Mutating a minibinder against a termite GSKIP domain-containing protein

The target is a GSKIP domain-containing protein from Termitoidae.

Target sequence: MAENKEEILLNEDQWKTEAAAVIQDVQEHVQDIRISDKIQSTNQCIHLNLTTVEGNQYCVELSANGFRTVGSTYDNKTEPSNRHFETPYALLNHVSLSFKIVFGNSLIRKLENVHFQNL

Starting binder sequence: EIRARLEAPADRDWEEGREEIIQAIRSPLEEEGLDPEEWIIDVVPVDSPDPDRLLFEVTLRVRQ

Modelled complex:
Amino acid sequence: MAENKEEILLNEDQWKTEAAAVIQDVQEHVQDIRISDKIQSTNQCIHLNLTTVEGNQYCVELSANGFRTVGSTYDNKTEPSNRHFETPYALLNHVSLSFKIVFGNSLIRKLENVHFQNL
Amino acid sequence: EIRARLEAPADRDWEEGREEIIQAIRSPLEEEGLDPEEWIIDVVPVDSPDPDRLLFEVTLRVRQ
């Protein structure tokens, strides 16, 4: 069963931890994002309710296959997309018209604060 | 359109400094699975008051 790269099947608590990290990473780029309290997380996936900067709502599935929309309303997994994204940023870039501007601003601001170093 | 000033150490020429800034913008985009070609990155050298630093005016725009 050993492989070069471990296949890790997360449990429900680990998916909640992953989702919390995602929320922390992207909350400045959206109106709201939070774990669904209506869709039970499993050892295979967890669901997030997303409101983009534009005010558009989505239900997003996070799993080992990445991120995909599964509904155009909160707590709705009846409209699964056939497209998975590896990162939450790639998903946001697909569903939010203003994302490129918001993310670009954040990136430049971070670079100004770091200043390029001699190393 | 976002405009900023970024610095690089003066121990490199202007072209090396410019390229380092371009990659510092492109690399995070690529790491997050985004296509850097969806942005236009313009980096122009400007006079630096600090002789130990190169200074650039950087413009980042969304391509379209």

All structures here are computed, and each outcome is a predicted change in binding rather than a measurement.

Step 1 makes A4F, P28F and E38D in the binder. Ala4, in its first strand, touches target Glu112; Pro28, in its helix, touches target Leu107; and loop residue Glu38 hydrogen-bonds to target Asn93 and forms a salt bridge with Lys100. The combination is predicted to bind far worse. Both new rings reach target Leu107 and its neighbours, the binder shifts, and Asp38 only grazes target Thr87. The added bulk may push the binder out of register. The starting design remains the current lead.

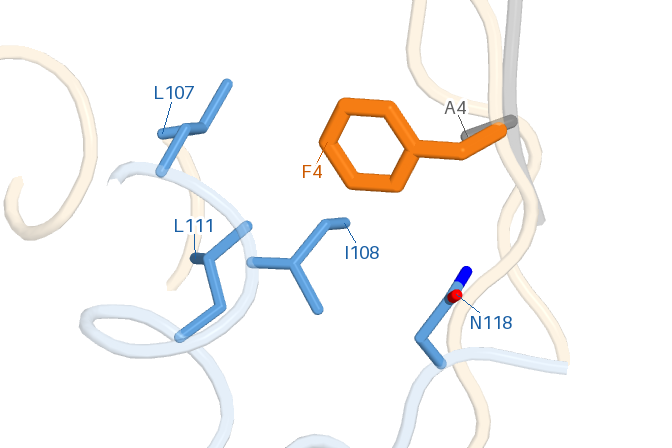
A4F near target Leu107, Ile108, Leu111 and Asn118, with the old binder laid onto the new pose (old side chain gray, new one orange, target residues blue). Only one of the repeated predictions is pictured each time, with dashes for its possible hydrogen bonds; a bond that most other predictions lack is treated as absent in the text.

Step 2 combines A4K, I25W and P28S. Ala4 meets target Glu112, while helix residues Ile25 and Pro28 meet target Ile108 and Leu107. The calculation strongly disfavors the set. The binder can no longer be placed reliably, so there are no new contacts to interpret. Tryptophan may be too large here, but no mutation is isolated.

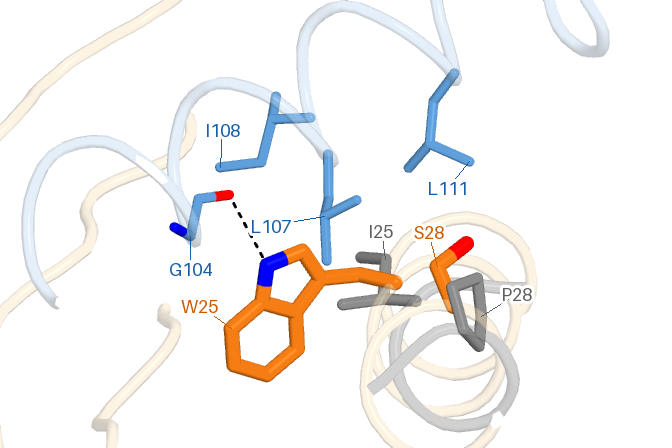
I25W and P28S with target Gly104, Leu107, Ile108 and Leu111.

Step 3 is E7K, at a first-strand position that only brushes target His115 and Phe116. It is predicted to be neutral and is not kept. Lys7 still brushes Phe116, and such a marginal contact probably leaves the charge little to act on.

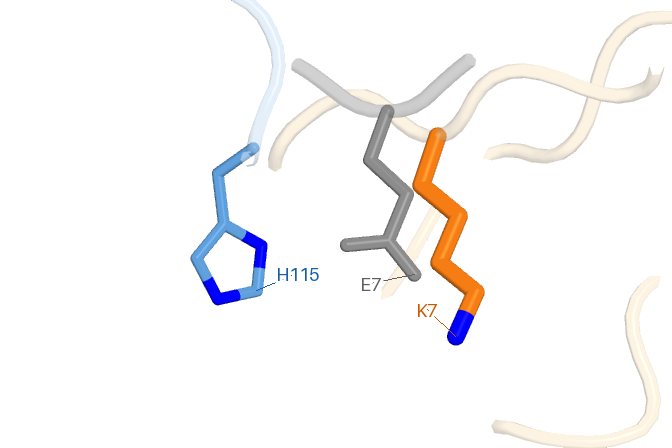
E7K beside target His115.

Step 4 pairs E20R with E38I. Glu20, in the helix, has no lasting target contact, whereas Glu38 has its polar links to target Asn93 and Lys100. Predicted affinity is far lower, and the pair is dropped. No dependable bound arrangement emerges. Losing those links could contribute, as could the charge reversal in the helix.

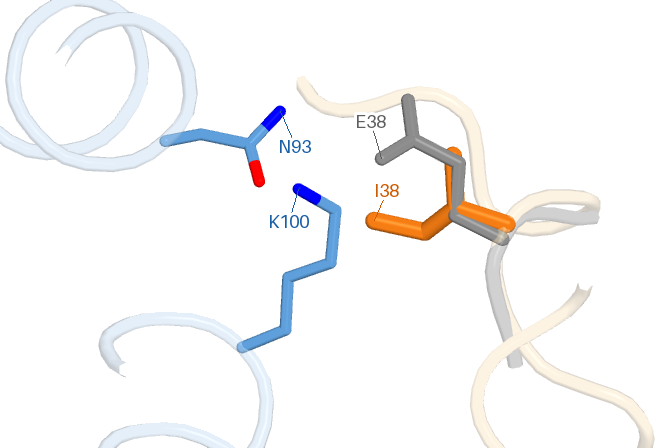
E38I with target Asn93 and Lys100.

Step 5 introduces D11S and A24S. Loop residue Asp11 has no regular partner on the target, and helix residue Ala24 rests against target Leu111. The modelled interaction is essentially unchanged, and neither mutation is kept. Ser11 stays free and Ser24 skims target Leu107 and Leu111, so a small polar group seems tolerable there.

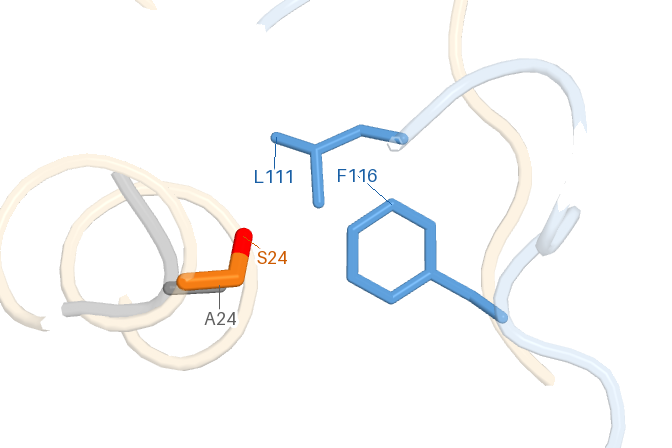
A24S with target Leu111 and Phe116.

Step 6 makes I2P, E32H and E38D. First-strand Ile2 touches target Asn105 and Ile108. Helix residue Glu32 lies against target Tyr89 and hydrogen-bonds through its backbone to Thr87, while Glu38 engages target Asn93 and Lys100. This design is predicted to bind better and becomes the current lead. Pro2 and His32 keep their predecessors' contacts, and His32 adds target Phe103. Asp38 still touches Lys100 but gives up the hydrogen bond and salt bridge, and binder Ile25 loses Ile108. A histidine ring plausibly suits the aromatic Tyr89 and Phe103 better than a carboxylate does, though the credit cannot be assigned to one mutation.

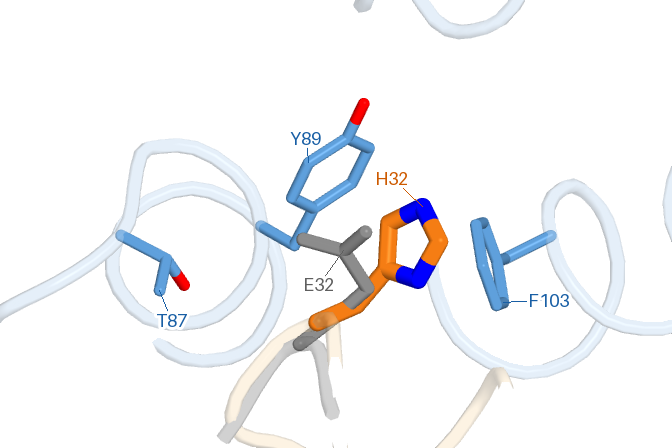
E32H with target Thr87, Tyr89 and Phe103.

Step 7 applies P2V, H32E and D38E. In the current lead, Pro2 touches target Asn105 and Ile108, His32 meets Thr87, Tyr89 and Phe103, and Asp38 meets Lys100. The modelled interaction gets much weaker, so the set is discarded. Val2 retains the same partners and Glu38 regains its polar links, but Glu32 loses Phe103. Restoring a salt bridge is evidently not enough, and the result fits a contribution from histidine, proline or both.

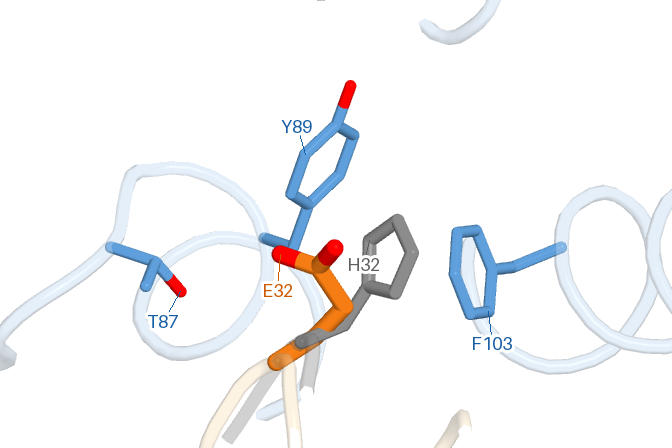
H32E with target Thr87, Tyr89 and Phe103.

Step 8 brings P2R, P9Y and R12V. Pro2 sits against target Asn105 and Ile108, first-strand Pro9 against target Gln117, and loop residue Arg12 touches target Leu119 and hydrogen-bonds to its backbone. Predicted affinity is about the same, and the current lead stays. Arg2 forms a salt bridge with target Glu112 but also approaches the like-charged Arg109, while Tyr9 and Val12 make no persistent contact. Gains and losses may cancel.

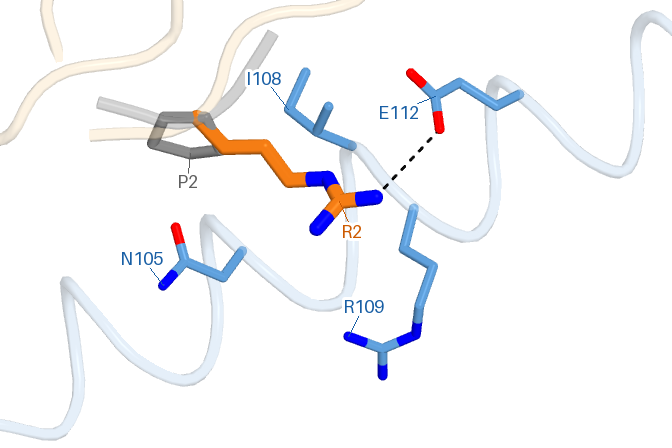
P2R with target Asn105, Ile108, Arg109 and Glu112.

Step 9 is L34I alone. Leu34, in the loop after the helix, nestles among target Tyr89, Asn93, Phe99 and Phe103. The mutation is predicted to be strongly deleterious and is rejected. Ile34 misses Phe99, and nearby binder residues Asp38 and Trp39 lose, respectively, a contact with target Lys100 and a hydrogen bond to its backbone. Since the two side chains are isomers, shape is the likely cause: isoleucine branches closer to the backbone and seems to fill this aromatic pocket less well.

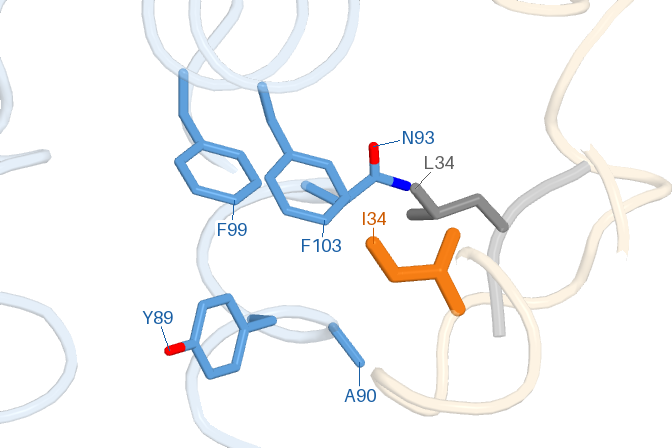
L34I with target Tyr89, Ala90, Asn93, Phe99 and Phe103.

Step 10 is A8V, in the first strand, where Ala8 only just reaches target Phe116. It is favored by the calculation and joins the current lead. Val8 sits properly against Phe116, and binder Pro9 gains target Phe116 and Asn118, although binder Leu6 loses Phe116 and Pro2 loses target Ile108. The extra methyl groups probably cover more of the hydrophobic ring.

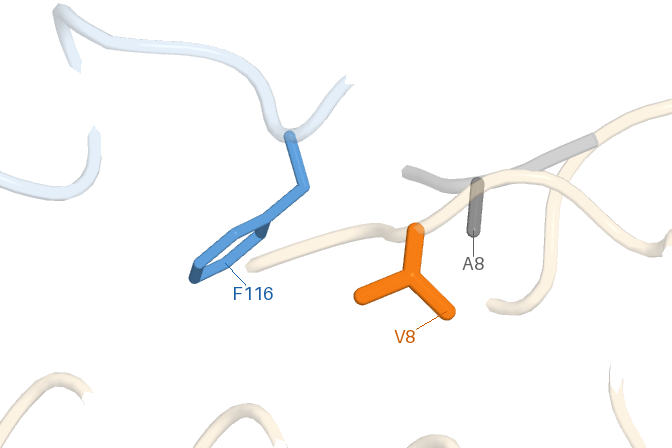
A8V beside target Phe116.

Step 11 combines I25S and V62T. Ile25 now lightly touches target Leu107 and Leu111, and Val62, in the third strand, contacts target Lys100 and Ile101. The pair is predicted to bind far worse and is dropped. Ser25 makes only glancing contacts, Thr62 loses Ile101, and binder Leu29 and Leu34 lose target Phe103 and Phe99, respectively. Putting hydroxyls at these hydrophobic positions may loosen the interface or the binder's own core.

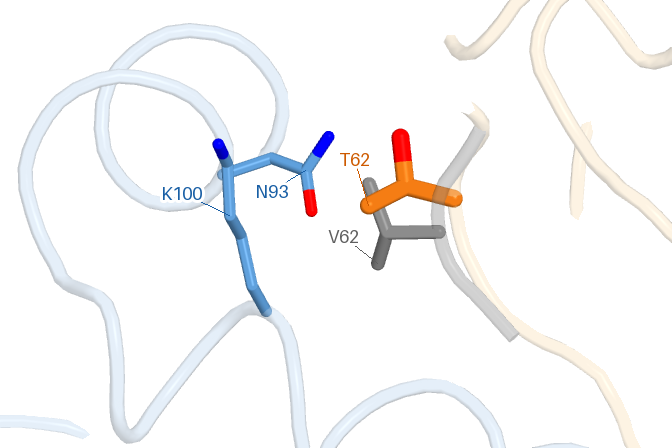
V62T with target Asn93 and Lys100, the old binder laid onto the new pose.

Step 12 makes D11N in a loop, where Asp11 now grazes target Asn118. The calculation is indifferent, and Asp11 stays. Asn11 does hydrogen-bond to Asn118, but a bond at the edge of an interface competes with water and may be worth little.

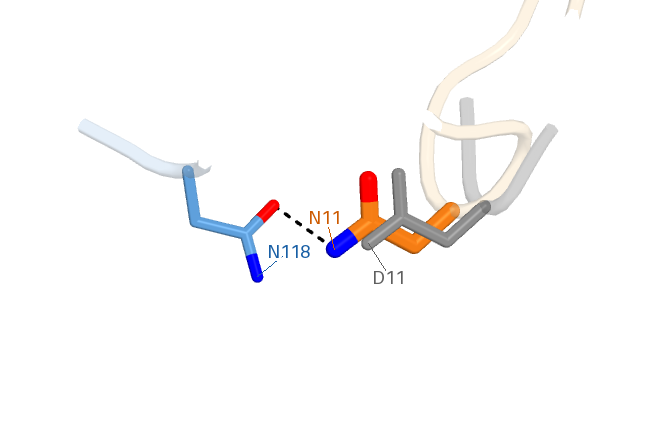
D11N beside target Asn118.

Step 13 pairs A4G with E20F. In the current lead, Ala4 contacts target Ile108 and Glu112, and Glu20 lies against target Phe116. The modelled interaction gets stronger, and both mutations are carried forward. Gly4 hardly touches its former partners, while Phe20 keeps the Phe116 contact. Binder Pro2 gains target Ile101, though some contacts go, including the hydrogen bond from binder Trp39 to the target backbone. An aromatic ring is plausibly a better neighbour for Phe116 than a carboxylate, but glycine may also help the strand settle.

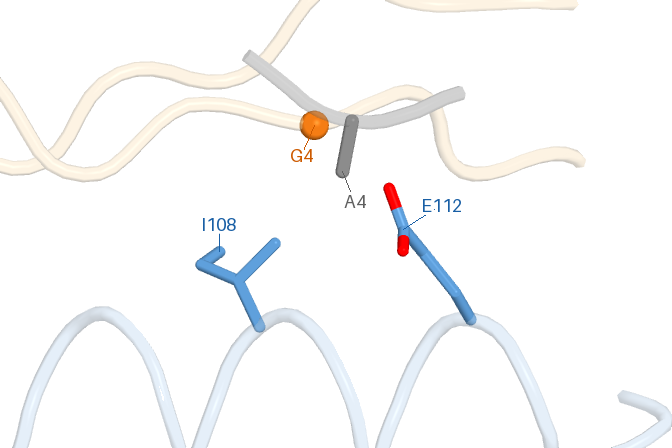
A4G with target Ile108 and Glu112.

Step 14 introduces A24H and L34Q. Ala24 now touches target Phe116, and Leu34 occupies the pocket of target Tyr89, Asn93, Phe99 and Phe103. Predicted affinity is much lower, so neither is kept. His24 still meets Phe116, but Gln34 retains only Phe103, and binder His32 loses its backbone hydrogen bond to target Thr87. A polar amide in a largely aromatic pocket is the likelier cause, given how sensitive this position is to L34I.

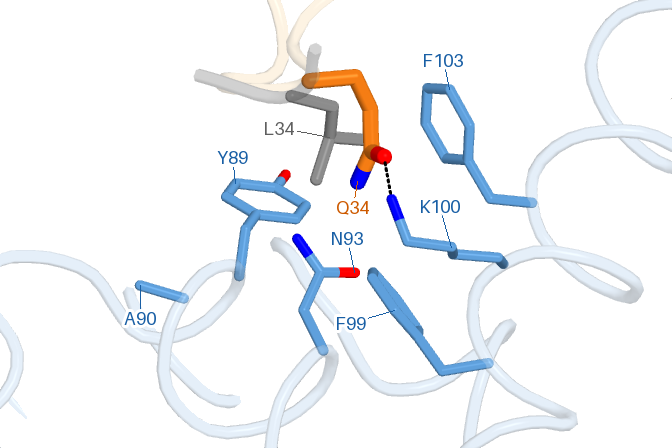
L34Q with target Tyr89, Ala90, Asn93, Phe99, Lys100 and Phe103.

Step 15 makes E30R and V62P. Helix residue Glu30 has no consistent target contact, and Val62 touches target Lys100. Together they are predicted to be neutral, leaving the current lead in place. Arg30 stays clear of the target, and Pro62 contacts both Lys100 and Ile101. Proline may supply the small nonpolar surface that valine does.

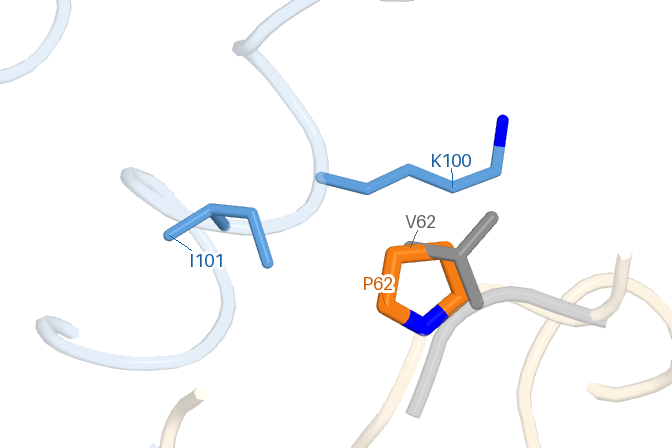
V62P with target Lys100 and Ile101.

Step 16 changes adjacent helix positions with P28E and L29F. Both old residues touch target Leu107, and Leu29 also touches Phe103. The design is predicted to bind about as well and is not adopted. Those contacts persist, and Glu28 adds a salt bridge to target Lys110. The bridge may be too exposed to add much, or the mutations may offset each other.

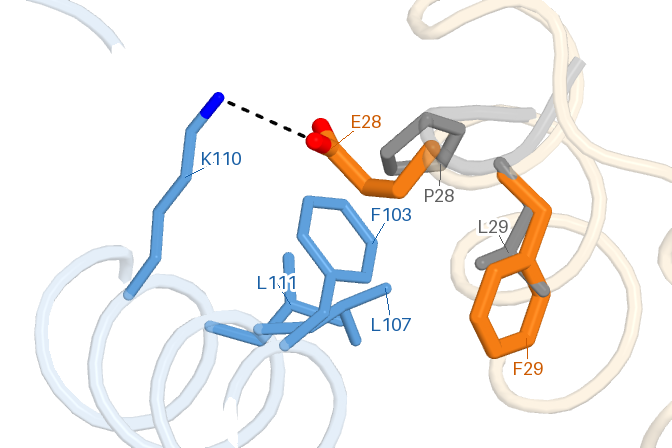
P28E and L29F with target Phe103, Leu107, Lys110 and Leu111.

Step 17 combines F20Q, P28E and D47E. Phe20 lies against target Phe116, Pro28 against target Leu107, and loop residue Asp47 has no stable target contact. The set is disfavored by the calculation and discarded. Gln20 still touches Phe116, Glu28 again pairs with target Lys110, and Glu47 stays free, while binder Leu29 and Leu34 lose target Phe103 and Phe99. Because P28E is tolerated alongside L29F, removing the ring at position 20 is the likeliest explanation, though it is not tested alone.

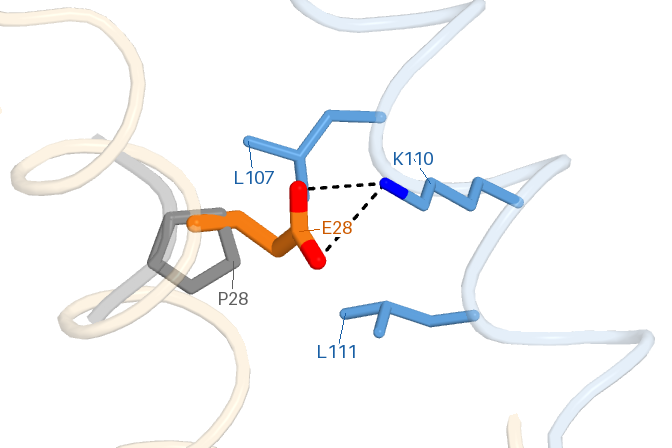
P28E with target Leu107, Lys110 and Leu111.

The best design overall comes from step 13. It carries I2P, A4G, A8V, E20F, E32H and E38D, has a confidently modelled interface, and is predicted to bind far better than the start.

Final binder sequence: EPRGRLEVPADRDWEEGREFIIQAIRSPLEEHGLDPEDWIIDVVPVDSPDPDRLLFEVTLRVRQ

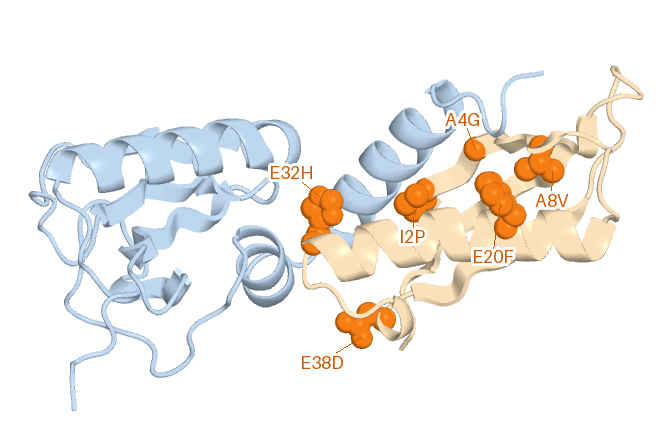
The whole final complex, with the target pale blue, the binder pale orange and side chains that differ from the start as orange spheres.

Against this target, the predictions favor well-fitted nonpolar contact at two aromatic sites and along the helix between them. At the site around target Tyr89, Phe99 and Phe103, they favor leucine at binder position 34, where even isoleucine is costly. His32 appears to suit the same site, though it arrives together with Pro2 and Asp38. At target Phe116, they favor hydrophobic cover: valine at position 8, a gain shown on its own, and probably an aromatic ring at position 20.

Between these sites, binder Pro2, Leu6, Pro28, Leu29, Val58, Leu60 and Val62 line the target helix from Lys100 to Glu112, with Asp38 and Trp39 also against Lys100. The results lean toward a very small residue at position 4 and modestly sized nonpolar ones at 25 and 62, although these lessons come from combined mutations.

The calculations argue against reshaping Leu34 or making it polar, and probably against bulk at position 4, tryptophan at 25, or hydroxyls at 25 and 62 together. New salt bridges and hydrogen bonds around the rim come with no predicted gain, so the fit of the hydrophobic contacts deserves attention first.